The surface we are looking at is a stretch of beta strands edged by loops, with exposed phenylalanines and an isoleucine lying beside a more polar patch. It belongs to a histidine kinase from Bradyrhizobium, and the binder covering it is an antibody Fv.

Here is the target sequence: MNINPASRIIAELRPKYEIKIDLDERCFLFPAGKSVSQLLLLSDGHTILIDAVYPFNQARTPPRLAALDLDDAREFGRRLVEAVHTARTQLVGTNGIRISINVIANGYHLQFGDMNAATELFLGTGCIWRVCQGLLRIVDLIAPIESN

And here is the starting antibody: VH: EVQLQESGPSLVKPSQTLSLTCSVTGDSESSGVMSWIRKFPGNKLEYMGYILDDRDIFYHPSLKSRISITRDTSKNQHYLQLSSVTTEDTATYYCANFLRDYWGEGTLVTVSA VL: DIVLTQSPATLSVTPGDSVSLSCRASQSIGNPVHWYQQKSHESPRLLIKYASRSVSGIPSRFSGSGSGTDFTLSINSVETEDFGMYFCQQNSVNPITFGGGTKLEIK

Structure prediction before any mutation:
């Protein structure tokens, strides 16, 4: 029995922060090609978990996409902006590649984990901005920029 | 594991409409996104188009006047229609997932008088 | 349309040789270039994605490099099962296009 990513988060972290990112554009997890309704960002202040949420009562639990420290999460948000502005692939990770953000025709293809991980997410152009906003919000909740 | 299988007639006469079905089985219950690709005699591959959902469909510009890609999510099937075929449409036709990580077995369609 | 030019068209080698297959784009396209193998009577199999990234289940003797306009698939120590067609494919600009292929055959 696969453990629900949200249940694992609750059991492993005591989350202090939660951001729900509604994905009402064309966003899909691969290889199954299954639509994703939300990304769930959960954090205890040190680790940020990124979980997918399928629409409605699905038979399968989606995998956890990433578990990032604050530096990698900040870099992820920064690299998403760069991917949009430059239209070039971006790589995230202080200790190896945690996330690749690939710019392709029609949108963005994200790969999570190392090169052998099977988890991939396609984000339509509108969805990527929602993900950027969610990441920036949770990072700011955890570590607000001082001297505003 | 997701499996893709093309089906349809192997022989079509010129000027008729070629119609193919891609059946999706395995882990995908609501049918993902799909690409259609064909391989001509002589090993030339042509990307024909894709469907993400009913509102987001791409057709190769050279085929746009003749091609239709649709789906029925309740049956986990995708459909390709190519109208007004000529002998130049003779090819092996494949469906593949949107990212082309994996492909169906392919089905040879011959257009001949 | 982006034209991908593969060379050589045919490459004859002995098992154990190491080879490089070229794919050149008609304009700069970054790294969404993928490599496929197709053997007779089989469907294409993805070998390398995004120019240089490995694919699960593909032998490590396959590797890729390049960006922009020039891309290379390398096969270190060709095995008898490697003979067949090799295609590059770009996904940077619609329409998605394939190269003309390189046939790898036994000498």
């Amino acid at each position: 029995m696969n453990i629900n990513p949200a249940s694992r988060i609750i059991a492993e972290l005591r989350p202090k922060y939660e951001i729900k990112i509604d994905l009402d554009e064309r966003c899909f997890l691969f290889p199954a090609g299954k639509s994703v309704s939300q990304l769930l960002l959960l954090s205890d202040g040190h680790t940020i978990l990124i979980d997918a949420v399928y629409p409605f009562n699905q038979a399968r639990t989606p995998p956890r996409l990433a578990a990032l420290d604050l530096d990698d999460a900040r870099e992820f948000g920064r690299r998403l902006v760069e991917a949009v502005h430059t239209a070039r692939t971006q790589l995230v990770g202080t200790n190896g590649i945690r996330i690749s953000i690939n710019v392709i025709a029609n949108g963005y293809h994200l790969q999570f984990g190392d090169m052998n991980a099977a988890t991939e997410l396609f984000l339509g152009t509108g969805c990527i901005w929602r993900v950027c906003q969610g990441l920036l919000r949770i990072v700011d909740l955890i570590a607000p920029i001082e001297s505003n | 594991e997701v499996q893709l299988q093309e089906s349809g007639p192997s022989l079509v006469k010129p000027s008729q409409t070629l119609s193919l079905t891609c059946s999706v089985t395995g882990d995908s219950e609501s049918s993902g996104v799909m690409s259609w690709i064909r391989k001509f005699p002589g090993n030339k591959l042509e990307y024909m188009g894709y469907i993400l959902d009913d509102r987001d469909i791409f057709y190769h510009p050279s085929l746009k006047s003749r091609i239709s890609i649709t789906r029925d999510t309740s049956k986990n099937q995708h459909y390709l229609q190519l109208s007004s075929v000529t002998t130049e449409d003779t090819a092996t036709y494949y469906c593949a997932n949107f990212l082309r990580d994996y492909w169906g077995e392919g089905t040879l369609v011959t257009v001949s008088a | 349309d982006i034209v991908l030019t593969q060379s050589p068209a045919t490459l004859s080698v002995t098992p154990g040789d190491s080879v490089s297959l070229s794919c050149r784009a008609s304009q700069s396209i970054g790294n969404p270039v993928h490599w496929y193998q197709q053997k007779s009577h089989e469907s294409p199999r993805l070998l390398i994605k995004y120019a240089s990234r490995s694919v699960s289940g593909i032998p490590s003797r396959f590797s890729g490099s390049g960006s922009g306009t020039d891309f290379t698939l390398s096969i270190n120590s060709v095995e008898t099962e490697d003979f067949g067609m090799y295609f590059c494919q770009q996904n940077s600009v619609n329409p998605i296009t394939f190269g003309g292929g390189t046939k790898l055959e036994i000498k």

Numbering runs sequentially along each chain. I call antibody residues heavy or light, and any other residue is the target's. The structures and binding effects are all predicted, not measured, and could be mistaken. Each candidate is built on the best design so far, the reference, and compared with it.

## Candidate 1

We begin with heavy F98L, in CDR-H3, where the phenylalanine rests against target F30 and F122. In terms of predicted binding, this is a step backward from the reference, so we leave it. The variant cannot be placed on the target with confidence. Perhaps, in these surroundings, leucine replaces the ring's aromatic packing poorly.

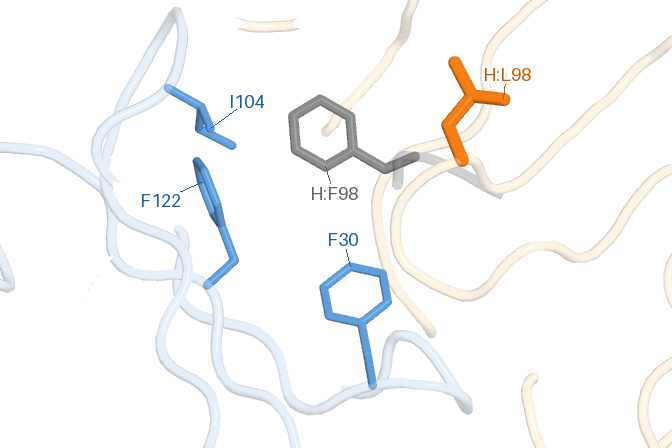
Heavy F98L is overlaid on the reference pose, with the old side chain gray, the new one orange, and target F30, I104 and F122 blue. Here and below, any dashes link polar atoms that lie close in one sampled model; the description keeps to bonds found in a majority of the models.

## Candidate 2

Heavy Y102F removes a hydroxyl from a CDR-H3 residue that only grazes target P31. In this variant, the modelled hold on the target is essentially unchanged, and the tyrosine stays. The phenylalanine makes no lasting contact, so the hydroxyl probably contributes little.

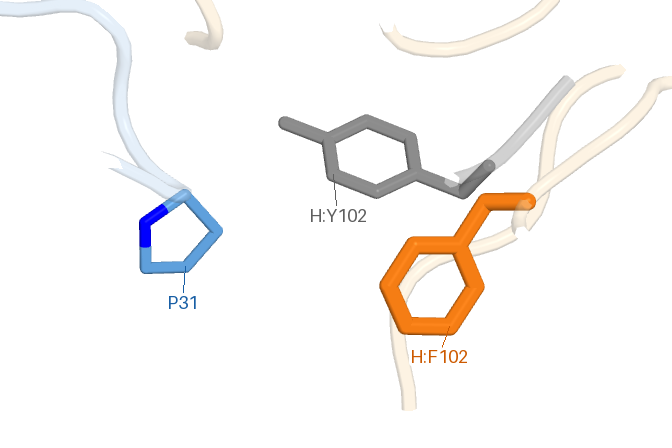
Heavy Y102F is shown beside target P31.

## Candidate 3

Now take heavy S28D + heavy D56Y + light Y50F. The serine has no regular partner, and the aspartate forms a salt bridge with target R26. The tyrosine, in CDR-L2, lies against target N102, I104 and H109 and hydrogen-bonds to that histidine.

For this binder, the combination is predicted to hinder binding severely, and we drop it. No reliable pose emerges. Losing the salt bridge or the hydrogen bond could be responsible, but we cannot separate them.

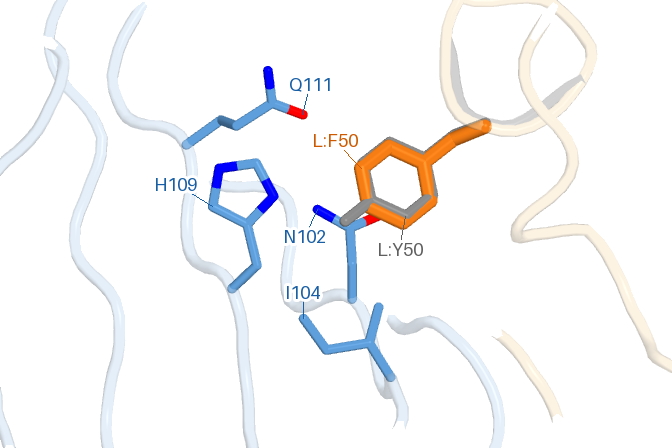
Light Y50F is overlaid on the reference pose near target N102, I104, H109 and Q111.

## Candidate 4

Next comes heavy R55Q + heavy F98Y + light Y50L + light S92F. Heavy R55 skims target R26, and light S92 skims I104 and A105. The two aromatic residues sit on the strands as we have just seen.

The computed outcome for engagement of the target is a large loss, so the reference stands. The variant's placement is uncertain, though disturbing both aromatic contacts at once is a plausible cause.

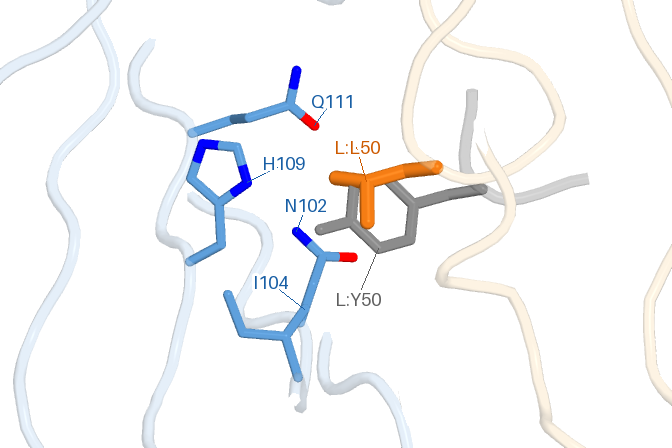
Light Y50L appears with target N102, I104, H109 and Q111.

## Candidate 5

Consider heavy V33G + light K49R + light Y50S + light S54P. The valine, in CDR-H1, leans on target F28 and F30. Flanking the tyrosine and its bond to H109, light K49 brushes Q111 and E120, and light S54 brushes M115.

In this binder, the set sharply reduces predicted binding and is discarded. There is no trustworthy pose to read, but glycine and serine presumably give up much of the packing that the larger side chains supply.

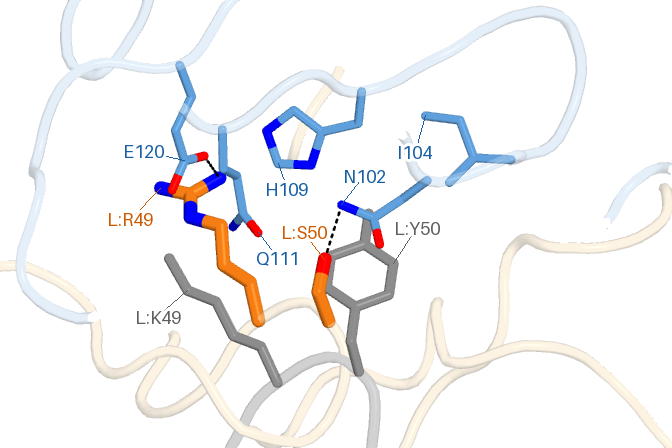
Light Y50S and light K49R appear with target N102, I104, H109, Q111 and E120.

## Candidate 6

Light R53Q changes a CDR-L2 arginine that hydrogen-bonds to target S100, N102 and Q111. In terms of predicted binding, it improves on the reference and takes its place.

Glutamine keeps the bonds to N102 and Q111, and light K49 gains one to Q111. My reading is that a shorter, neutral amide suits these target amides and may leave the nearby lysine freer to join in.

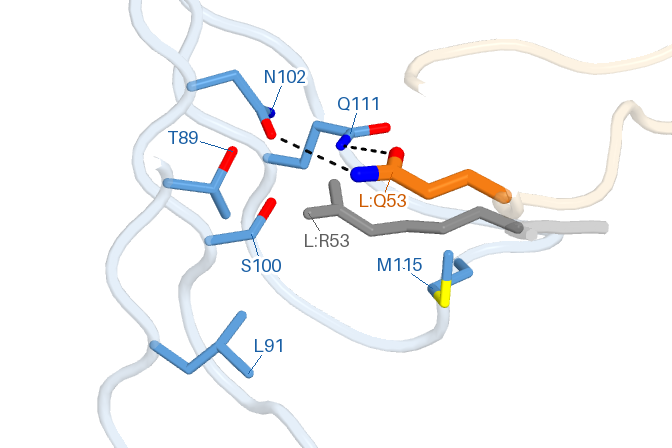
Light R53Q is shown among target S100, N102, Q111 and M115.

## Candidate 7

Light V93F is in CDR-L3, where the valine just reaches target A105. In this variant, the predicted hold is weaker, so we keep valine. The ring also only grazes A105. The contacts do not explain the loss, although the added bulk evidently finds no extra packing.

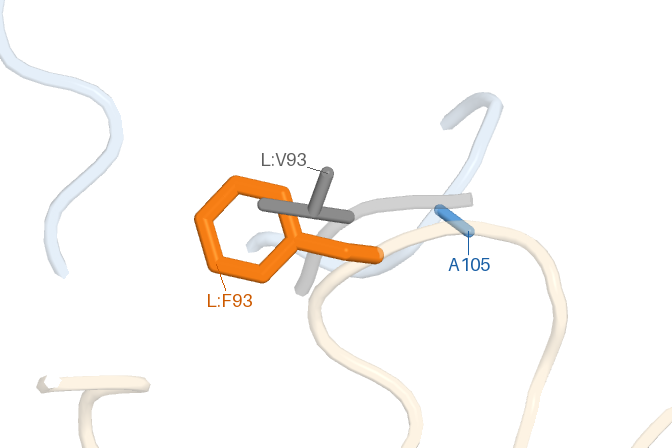
Light V93F is shown beside target A105.

## Candidate 8

Heavy L99R replaces a CDR-H3 leucine nestled against target F30 and H109. For this binder, the substitution is expected to hinder binding greatly, and leucine stays. No dependable pose is found. A long, charged side chain is probably costly to bury against those rings.

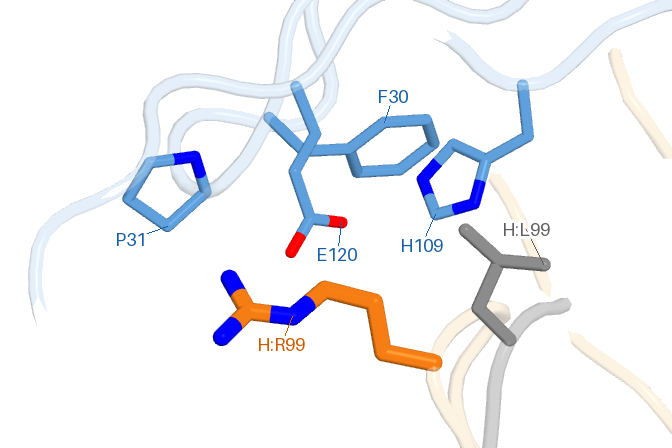
Heavy L99R appears with target F30, P31, H109 and E120.

## Candidate 9

Here we have heavy D53S + heavy L99F + light Q53R + light N91F. The aspartate lightly touches target R26 and F28, the leucine sits on F30 and H109, and the glutamine bonds to N102 and Q111. The asparagine rests on I104 and makes a backbone hydrogen bond with A105.

The predicted outcome for engagement is a loss, and nothing carries forward. Heavy S53 meets E25, heavy F99 covers F30, I104 and F122, and light F91 preserves the old contacts. Light R53 keeps glutamine's partners and reaches M115, but light K49 loses its bond to Q111. Undoing the earlier glutamine substitution may account for part of the result.

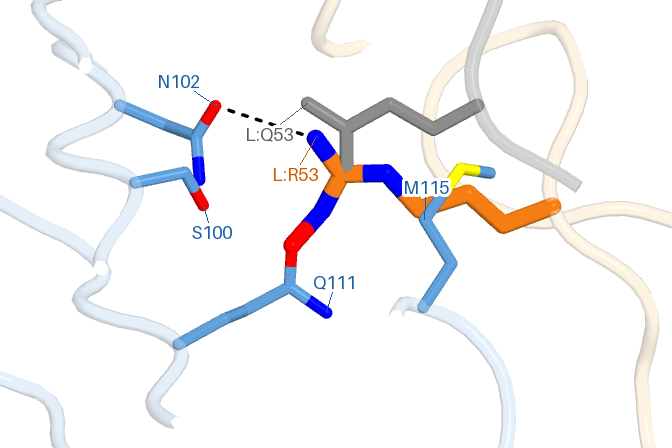
Light Q53R is shown with target S100, N102, Q111 and M115.

## Candidate 10

Heavy V33P alters a valine that, in the current reference, rests on target F28. In this binder, proline boosts predicted binding, giving us a new reference.

It contacts F28, F30 and G33, although heavy D56 loses its salt bridge with R26. Proline's compact ring often sits well on aromatic faces, and it may also steady the loop.

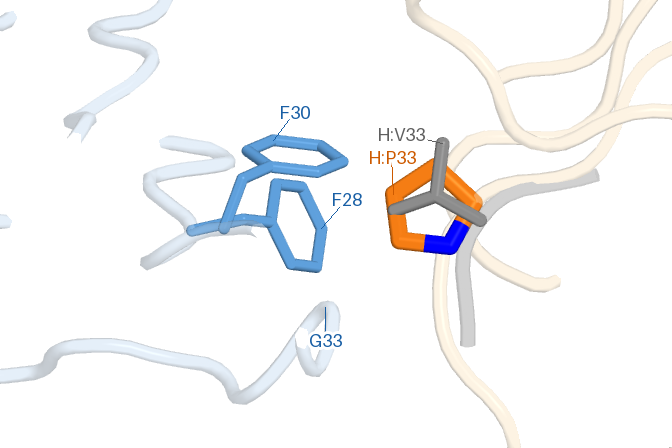
Heavy V33P appears with target F28, F30 and G33.

## Candidate 11

Heavy F98I revisits the phenylalanine, now lying against target F30, I104 and F122. In terms of computed binding, it is neither a clear gain nor a clear loss, and the reference stays.

Isoleucine contacts N106 instead. The heavy D56 salt bridge returns, while heavy P33 leaves G33, heavy L52 leaves F28, and heavy Y50 loses its bond to N106. These changes may roughly cancel.

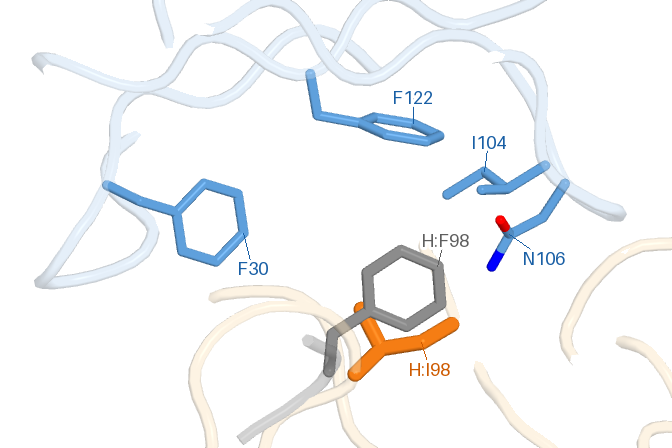
Heavy F98I is shown with target F30, I104, N106 and F122.

## Candidate 12

Now try heavy F98L + light P32N + light V93K. The phenylalanine has those same partners, the CDR-L1 proline skims target V103 and I104, and the valine skims A105. In this variant, the modelled hold is stronger, and all three substitutions carry forward.

The pose shifts. Light N32 hydrogen-bonds to the backbone of V103, light K93 stays marginal, and heavy L98 has no settled contact. Heavy R55 and heavy D56 gain salt bridges with D24 and R26 respectively, heavy Y47 takes over the N106 bond from heavy Y50, and heavy P33 leaves F30 and G33. Recall that heavy F98L alone is unfavorable in the starting design. The new polar contacts may compensate, but no single substitution can take the credit.

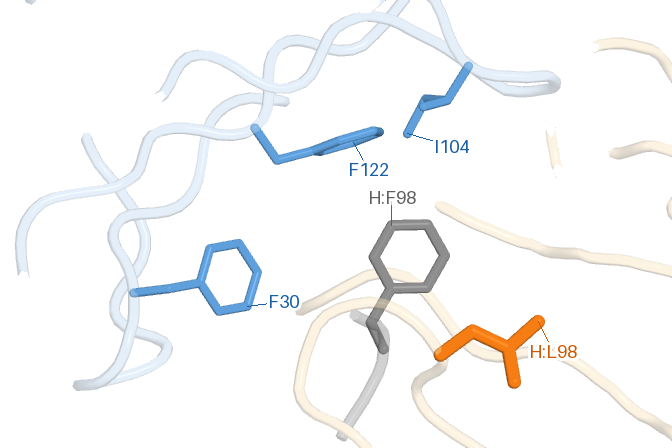
Heavy F98L appears with target F30, I104 and F122.

## Candidate 13

In heavy E29D + light G30N + light N94L, the original glutamate brushes target S35 and Q58, the glycine has no consistent partner, and the asparagine hydrogen-bonds to N106. For this binder, the trio hinders predicted binding and is set aside.

Heavy D29 and light N30 make only glancing contacts, and light L94 settles on A105. The N106 bonds from light N94 and heavy Y47 disappear, as do the heavy D56 salt bridge and the packing of light N91 against I104. That thinner network may explain the loss.

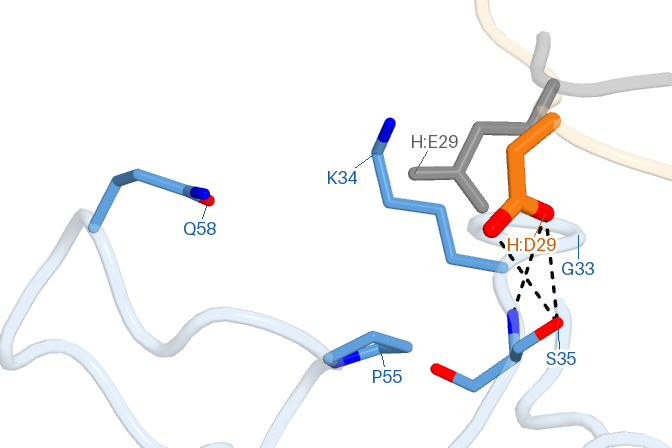
Heavy E29D is shown near target G33, K34, S35 and Q58.

## Candidate 14

Take heavy Y50I + heavy D53W + heavy R100I + light Y50D. Heavy Y50 rests on target N106, and heavy D53 grazes R26. Heavy R100 lies against F30 and G33 and bonds to the P31 backbone, while light Y50 still covers N102, I104 and H109.

The expected outcome for engagement is a large loss, so we keep the reference. Without a credible pose, I can only suggest that too many established contacts go at once.

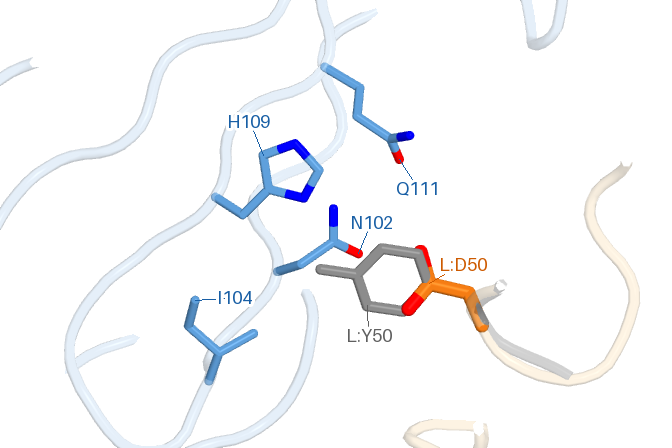
Light Y50D is overlaid on the reference pose beside target N102, I104, H109 and Q111.

## Candidate 15

Consider heavy S28G + heavy L52M + heavy D53T + light I96L. The serine just reaches target A32, and the aspartate R26. The CDR-H2 leucine contacts R26, F28 and F122, and the isoleucine rests on A105. In this binder, the set boosts predicted binding and is kept.

Heavy M52 adds N106 to leucine's partners, and heavy T53 meets E25, while heavy G28 and light L96 touch only lightly. Heavy V2 reaches A32, and heavy P33 and heavy L98 settle on F30. Heavy Y47 loses its N106 bond, and heavy R55 gives up its salt bridge but escapes the like charge of R26. Broader packing is a plausible explanation for the group as a whole.

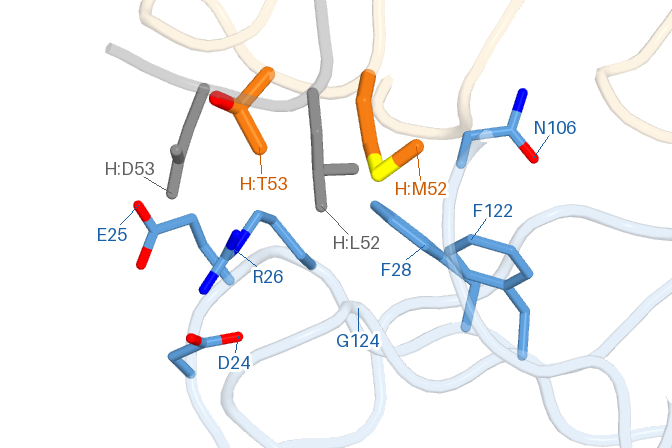
Heavy L52M and heavy D53T appear with target E25, R26, F28, N106 and F122.

## What the predictions favor

Candidate 15 is the best overall, with far better predicted binding than the start and a confidently modelled interface. It carries heavy S28G + V33P + L52M + D53T + F98L and light P32N + R53Q + V93K + I96L.

Here is its sequence: VH: EVQLQESGPSLVKPSQTLSLTCSVTGDGESSGPMSWIRKFPGNKLEYMGYIMTDRDIFYHPSLKSRISITRDTSKNQHYLQLSSVTTEDTATYYCANLLRDYWGEGTLVTVSA VL: DIVLTQSPATLSVTPGDSVSLSCRASQSIGNNVHWYQQKSHESPRLLIKYASQSVSGIPSRFSGSGSGTDFTLSINSVETEDFGMYFCQQNSKNPLTFGGGTKLEIK

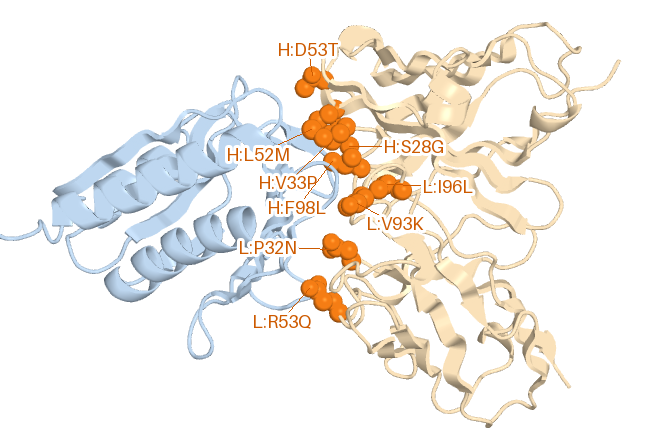
The whole final complex shows the target in pale blue, the binder in pale orange, and side chains that differ from the start as orange spheres.

So what does this target want? Over F28, F30 and F122, the predictions favor nonpolar packing, from proline at heavy 33, leucine at heavy 99 and, as part of a group, methionine at heavy 52. Heavy 98 is hydrophobic in every reference, but the preferred side chain appears to depend on its surroundings.

On the polar patch, they favor neutral hydrogen-bonding groups: glutamine at light 53 facing Q111, and tyrosine at light 50 facing H109. In the best design, light N32 and light N91 also bond to the target's backbone.

They argue against arginine at heavy 99 and phenylalanine at the peripheral light 93. They also counsel keeping light Y50, since every candidate that replaces it fares far worse, though always with other substitutions alongside.